Engineer: The target is ribosomal protein L7Ae from Bacillaceae, with this sequence: MLTRGKVNGSTKKLTQMQLTCIWVSDNIIKVLPFILVTLEDMKMSYEKVAQAKSDIIIGTKQTLKAMKNGEVDEVITADDADQSMTFKVADMARQLNIPHTRVASMKELGNACGIDVGAATVAIKQ

The starting nanobody, numbered sequentially along its chain, is: QVQLQESGGGLVQAGGSLRLSCAVSGISAYAAIMYWYRQAPGKQRELVAIIAFFDKTVYADSAKGRFTISRDNTKNTVYLQMDNLKPEDTAVYYCNALSDLEQYWGQGTQVTVSS

Folding the sequences together gives this model.
């Protein structure tokens, strides 16, 4: 167990053990596995987008069109995007039985696409 | 540069309500794990609430049923709604963020609940 004052005198990265020690209540212990698994799942999703290269569609309007045309294997939406637009993608994906994956960050999703701006919606083509 | 700035503290009578705000810059509050802590005089800092990815929330037992953590990504701001306040809730309240394995703290806002 590491205390904050012992490990450093400044704001530094916390290890998984330090996070656990900060979170000592039963409720906090229950959420830590969710956090760790979710971080890993999102990392894998960003990597999947990055590896798809030319087989992606970027943008909500273009993704909705491609979904209607049956051209989409999977859609990915960023949770920090405008929810009015990403809800449309989520709703259509459910209606069409297209896998829908959520990630937390437009910035990271855009980076995975190789663009200099954030991405709210990305589709992986069939 | 990541910055967290708490506001909304003050003096309130028991049974009253306050809403604390944590303005976040430099990162997306929605893409981080966000926490509220408090520290009463002479006591150790304790967790109050967590909001994690996809709006997963967790509350300390002392906060359940009275406090609500939330966030608004259009304002990049995290809130702690505190209802039915008690003198025991008197503390400095801190906002905390975990992003990319880095932890960031605000400077805190004082909440004082009078009987």

Analyst: Every structure and binding effect here is a computational prediction, with no experimental measurement behind it.

Engineer: The binder's E102, in CDR3, only grazes the target's T11 and K12. Is E102K likely to gain or lose affinity?

Analyst: Likely neither, so the parent sequence stays. The lysine finds no lasting partner, and the binder shifts, shedding a few contacts elsewhere. Charge at this peripheral position seems to matter little.

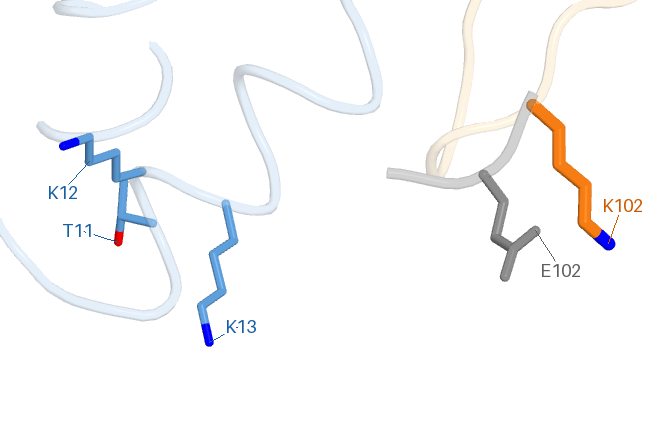
E102K near target T11, K12 and K13, with the old side chain gray, the new one orange and target residues blue. Each close-up shows one of several predicted models, with close polar atoms joined by dashes; some don't hold up in repeat predictions, and the text doesn't count them.

Engineer: In CDR1, S28 hydrogen-bonds to the target's D80, and Y35 rests against its W23. Say we engineer in S28N/Y35F. Gain, loss or no real change?

Analyst: No real change is predicted, and neither edit is kept. N28 preserves the hydrogen bond and leans on D80, while F35 has no stable contact. Asparagine, like serine, can donate a hydrogen bond to a carboxylate, which may explain the tolerance.

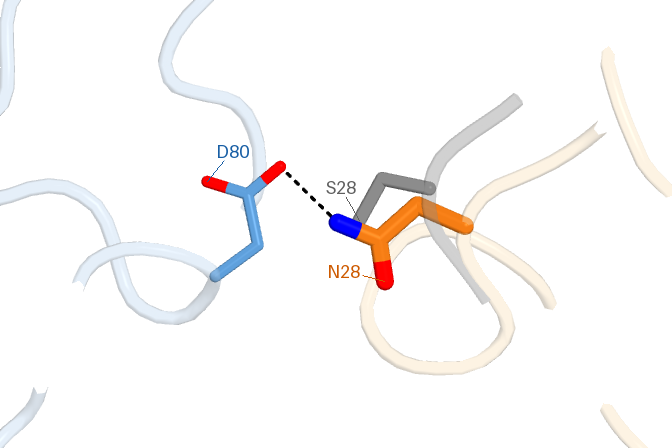
S28N beside target D80.

Engineer: L98 in CDR3 lies against the target's L19. What does L98V do to affinity?

Analyst: Raises it, in the prediction, so V98 joins the parent sequence. The valine makes no lasting target contact, and the binder's Y37 and L47 lose their packing against the target's W23 and I28. The contacts don't explain the gain.

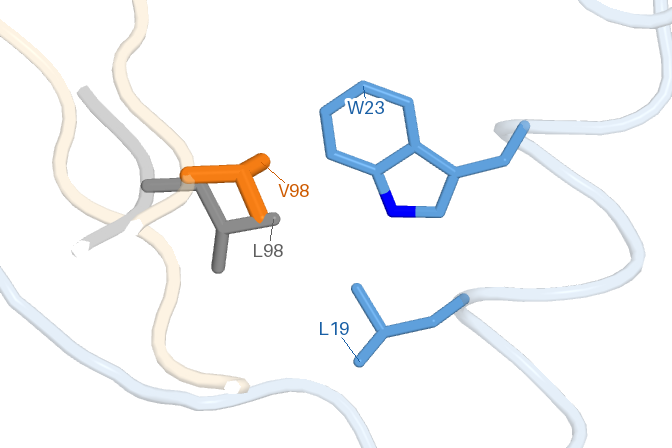
L98V near target L19 and W23.

Engineer: V58 in CDR2 sits against the target's N27 and V31. Is V58S likely to gain or lose affinity?

Analyst: Likely to lose it, so the parent sequence is unchanged. The serine still touches V31 and hydrogen-bonds to the backbone of N27. In this setting, the new bond may not repay the loss of valine's nonpolar surface.

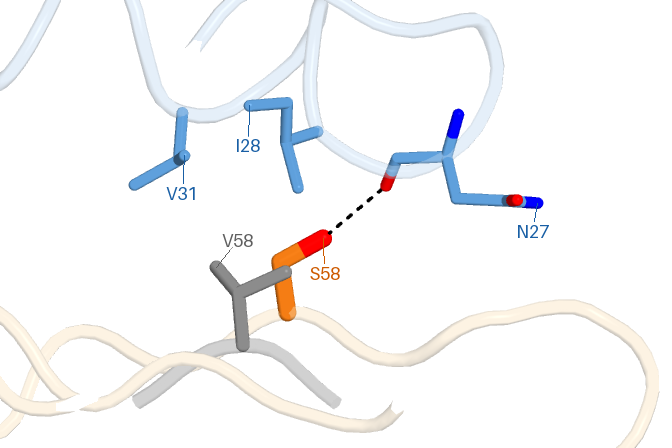
V58S with target N27, I28 and V31.

Engineer: Q103 in CDR3 just brushes the target's L19. Say we introduce Q103H. Gain, loss or no real change?

Analyst: No real change is expected, and Q103 stays. Histidine brushes the target's T20 instead, so one marginal contact replaces another, probably with little at stake.

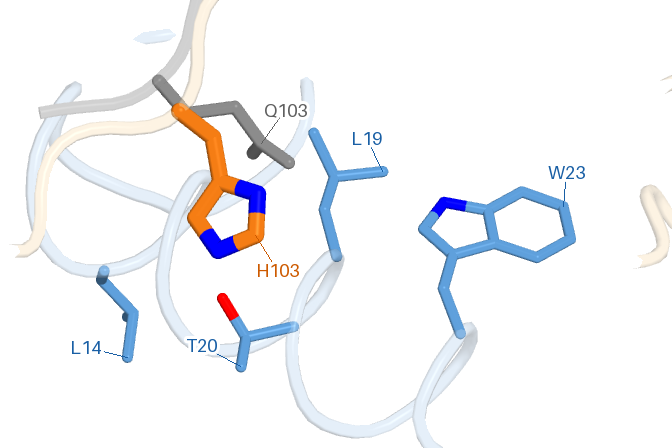
Q103H near target L19, T20 and W23.

Engineer: In CDR1, I33 meets the target's I35, while Y35 now only skims its W23. What does I33M/Y35V do to affinity?

Analyst: Reduces it, by prediction, and the pair is dropped. M33 still reaches I35, V35 has no consistent partner, and the binder shifts. A more flexible side chain at 33 or the loss of the ring at 35 could be responsible, but their effects can't be separated.

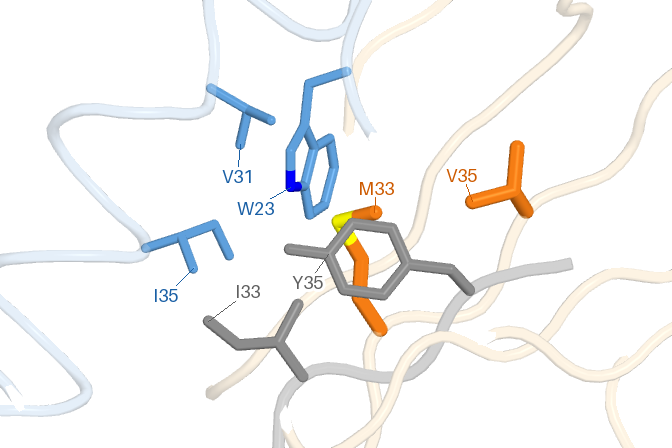
I33M/Y35V with target W23, V31 and I35.

Engineer: Y30 in CDR1 lies against the target's D79 and D80 and hydrogen-bonds to its Q83. Assess whether Y30V is likely to gain or lose affinity.

Analyst: Likely to gain, and V30 enters the parent sequence. Valine keeps contact with both aspartates and gives up the bond to Q83 as the binder adjusts its position. The bulky ring appears unnecessary, and removing it may let CDR1 settle better against this acidic loop.

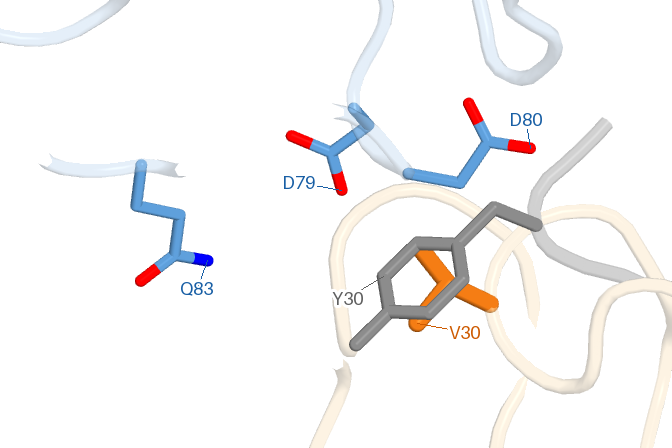
Y30V with target D79, D80 and Q83.

Engineer: D100 in CDR3 sits close to the target's E108, another negative charge. Say we put in D100Y. Which way does binding go?

Analyst: A predicted loss, so D100 stays. Tyrosine removes the like-charge pairing, hydrogen-bonds to E108 and rests against it. However, the binder shifts and its L101 leaves the target's L19. Accommodating the ring may cost more than the local improvement returns.

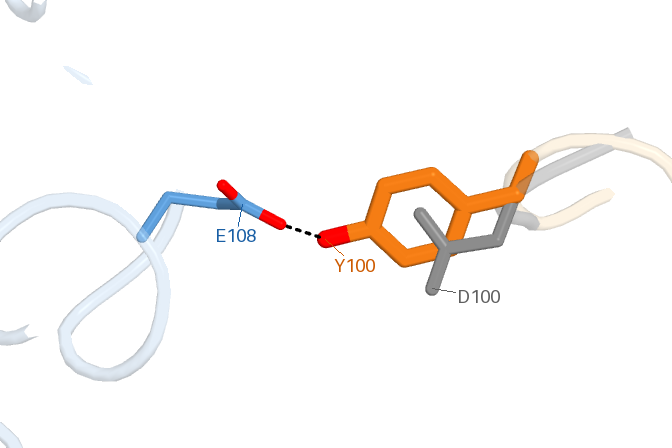
D100Y beside target E108.

Engineer: E102 has no stable target contact in the current parent sequence. What does E102G do to affinity?

Analyst: Reduces it sharply in the model, and it is not kept. Glycine has no partner either, but the binder moves: its A31 loses the target's S105, and its N73 loses D80. Since lysine is tolerated here, glycine's backbone flexibility is a likelier cause than the missing negative charge.

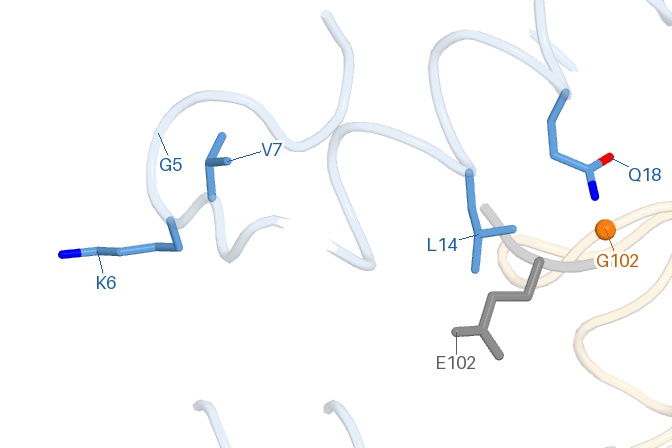
E102G with target G5, K6, V7, L14 and Q18.

Engineer: A31 in CDR1 nestles against the target's A104 and S105. Is A31H likely to gain or lose affinity?

Analyst: Likely to lose a great deal, so alanine remains. Histidine hydrogen-bonds to the target's D80 and the backbone of A104, but with the binder in a different pose. The original arrangement probably has room only for a small side chain, and the new bonds don't appear to compensate.

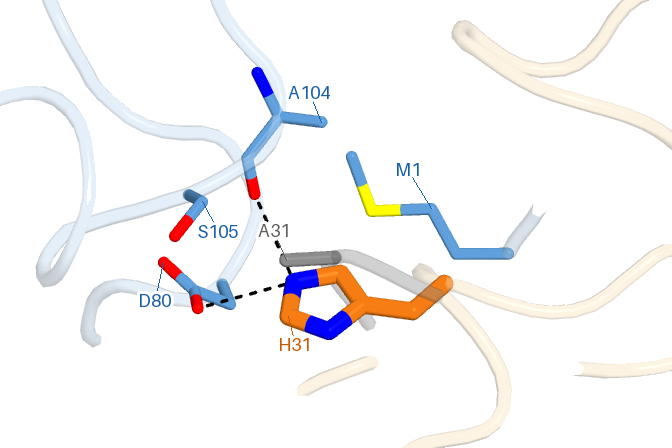
A31H with target D80, A104 and S105.

Engineer: Back at E102, which has no lasting partner, say we engineer in E102F. Gain, loss or no real change?

Analyst: No real change is predicted, and E102 stays. The binder shifts, and the ring finds no consistent contact. Acidic, basic and aromatic residues all fare similarly here, which supports the inference that glycine unsettles the loop.

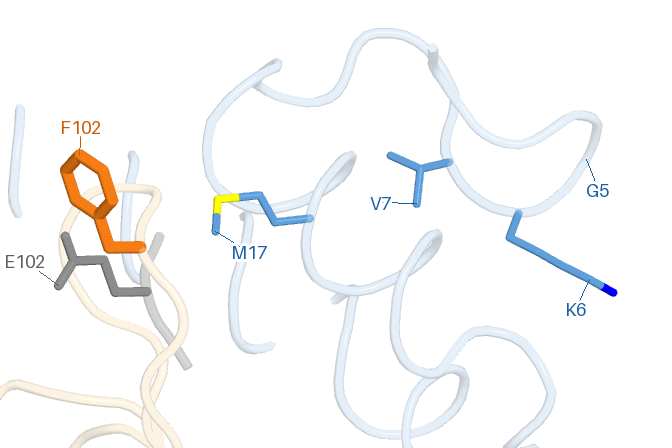
E102F with target G5, K6, V7 and M17.

Engineer: S99 in CDR3 also lacks a regular target contact. What does S99R do to affinity?

Analyst: Cuts the predicted affinity heavily, so it is discarded. Arginine merely grazes the target's Q16, while the binder shifts and loses the hydrogen bonds from S28 and N73 to D80, plus the A31 contact with S105. The long, charged side chain may push the binder out of alignment.

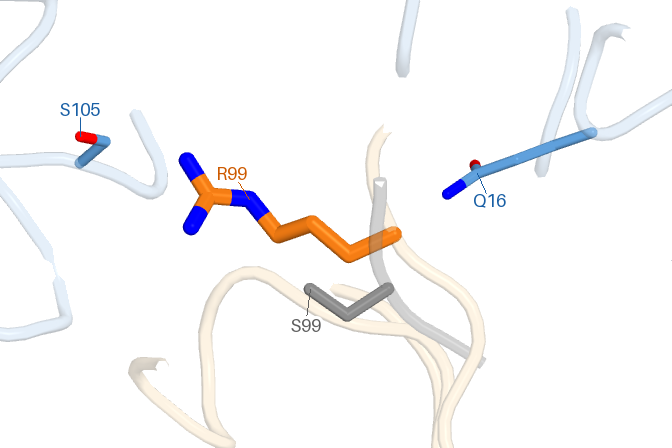
S99R near target Q16 and S105.

Engineer: D100 still faces the like charge of the target's E108. Assess the likely effect of D100E on affinity.

Analyst: Affinity probably holds, and the parent sequence keeps D100. The longer glutamate forms a salt bridge with the target's K107 but remains near E108, and the binder's L101 loses L19. The attraction may simply be offset.

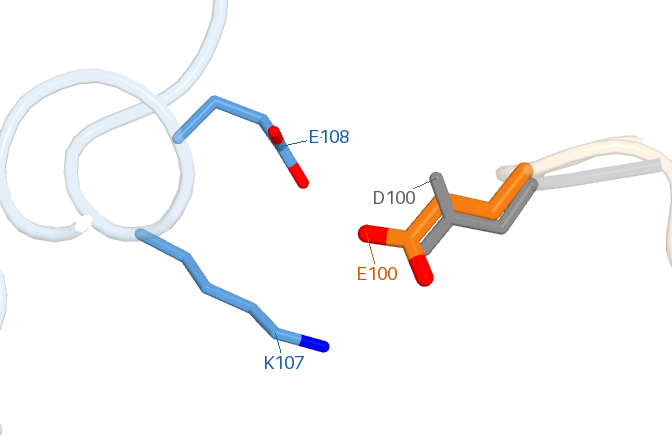
D100E with target K107 and E108, the old binder overlaid on the new pose.

Engineer: In CDR2, F53 contacts the target's T38, L39, M42 and A104, and K56 lies along its F34. Say we make F53L/K56S. Gain, loss or no real change?

Analyst: A large predicted loss, and neither edit is kept. The variant has no reliable modelled placement, so its contacts can't be read. Both edits shrink side chains that cover largely nonpolar surface, a plausible cause, though neither can be blamed individually.

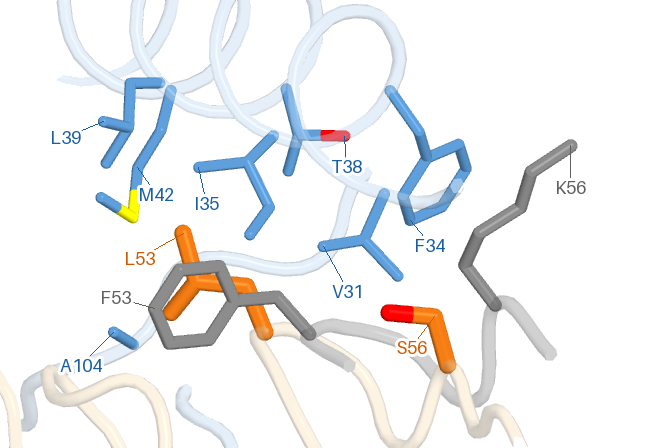
F53L/K56S with target F34, T38, L39, M42 and A104.

Engineer: The binder's V30 touches the target's D79 and D80, and its V58 touches the target's N27, K30 and V31. What does V30K/V58S do to affinity?

Analyst: Raises the predicted affinity, and both edits join the parent sequence. The new lysine stays against both aspartates and forms a salt bridge with D79. S58 hydrogen-bonds to the N27 backbone and touches V31, and the pose shifts. V58S alone fares worse in an earlier background, so charge complementarity at 30 is an appealing explanation, but no variant isolates V30K.

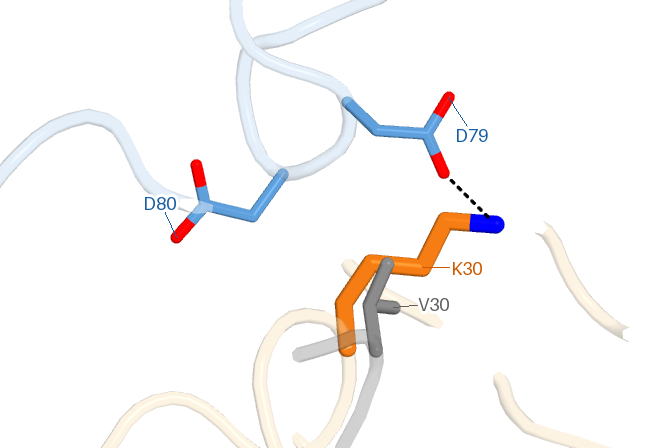
V30K beside target D79 and D80.

Engineer: S28 hydrogen-bonds to the target's D80, and I33 rests on its I35. Is S28L/I33L likely to gain or lose affinity?

Analyst: Likely to lose heavily, so the parent sequence stands. The predicted placement is too uncertain to describe contacts. Leucine at 28 cannot make the side-chain hydrogen bond that serine and asparagine offer, and at 33 it branches differently from isoleucine. Either could contribute.

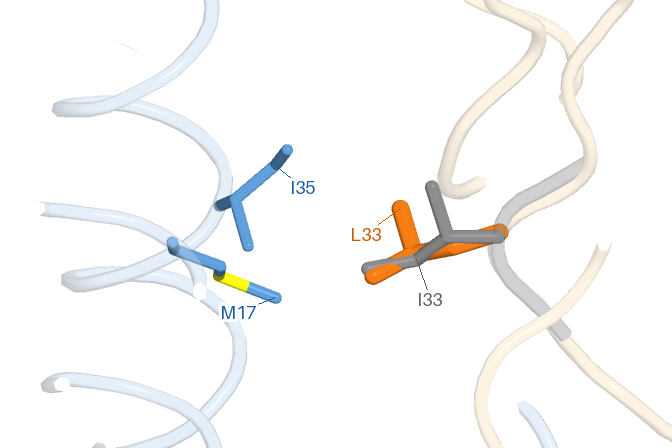
I33L near target M17 and I35, the variant overlaid on the earlier design's pose.

Engineer: In this parent sequence, D100 remains near the target's E108. Say we introduce D100E here. Gain, loss or no real change?

Analyst: No real change is expected, so D100 stays. Glutamate again bridges to the target's K107 while sitting close to E108, and the attraction seems to bring no net benefit.

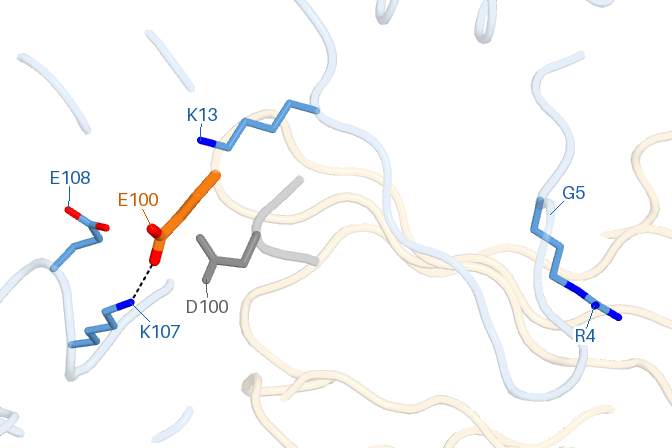
D100E with target K13, K107 and E108.

Engineer: Which design comes out best overall?

Analyst: The one carrying Y30K/V58S/L98V relative to the start. It has far better predicted binding and a confidently modelled interface: QVQLQESGGGLVQAGGSLRLSCAVSGISAKAAIMYWYRQAPGKQRELVAIIAFFDKTSYADSAKGRFTISRDNTKNTVYLQMDNLKPEDTAVYYCNAVSDLEQYWGQGTQVTVSS

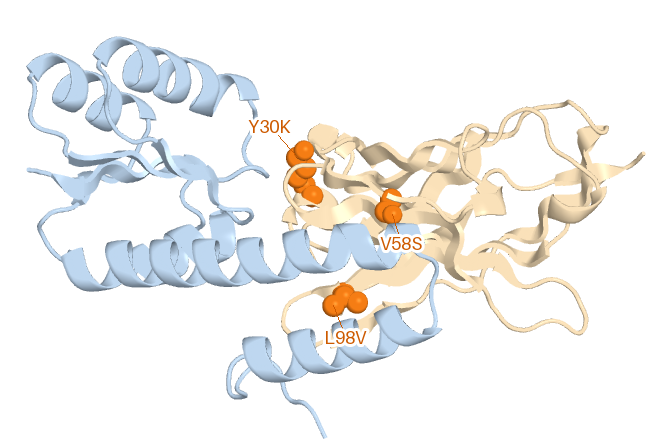
The whole final complex, target pale blue and binder pale orange, with side chains that differ from the start as orange spheres.

Engineer: What does this target want from a binder?

Analyst: The predictions favor nonpolar cover for its helical surface. The binder's F53 and F54 span the area around target T38, L39, M42 and V103, I33 and A52 meet I35, L47 and I50 meet I28, and K56 lies along F34. Most of these are supported by contacts rather than by isolated edits.

At the target's acidic D79 and D80, the predictions favor hydrogen-bond donors at binder positions 28 and 73. At 30, valine beats tyrosine, and lysine does better still when paired with S58. Position 31 appears to need a small side chain against target A104 and S105. In CDR3, valine is preferred to leucine at 98, and either acidic residue serves at 100.

They disfavor histidine at 31, arginine at 99, tyrosine at 100 and glycine at 102, along with the paired edits that replace I33 or F53. An added hydrogen bond or salt bridge does not by itself ensure better predicted binding, and even a residue with no target contact can affect how the whole binder sits.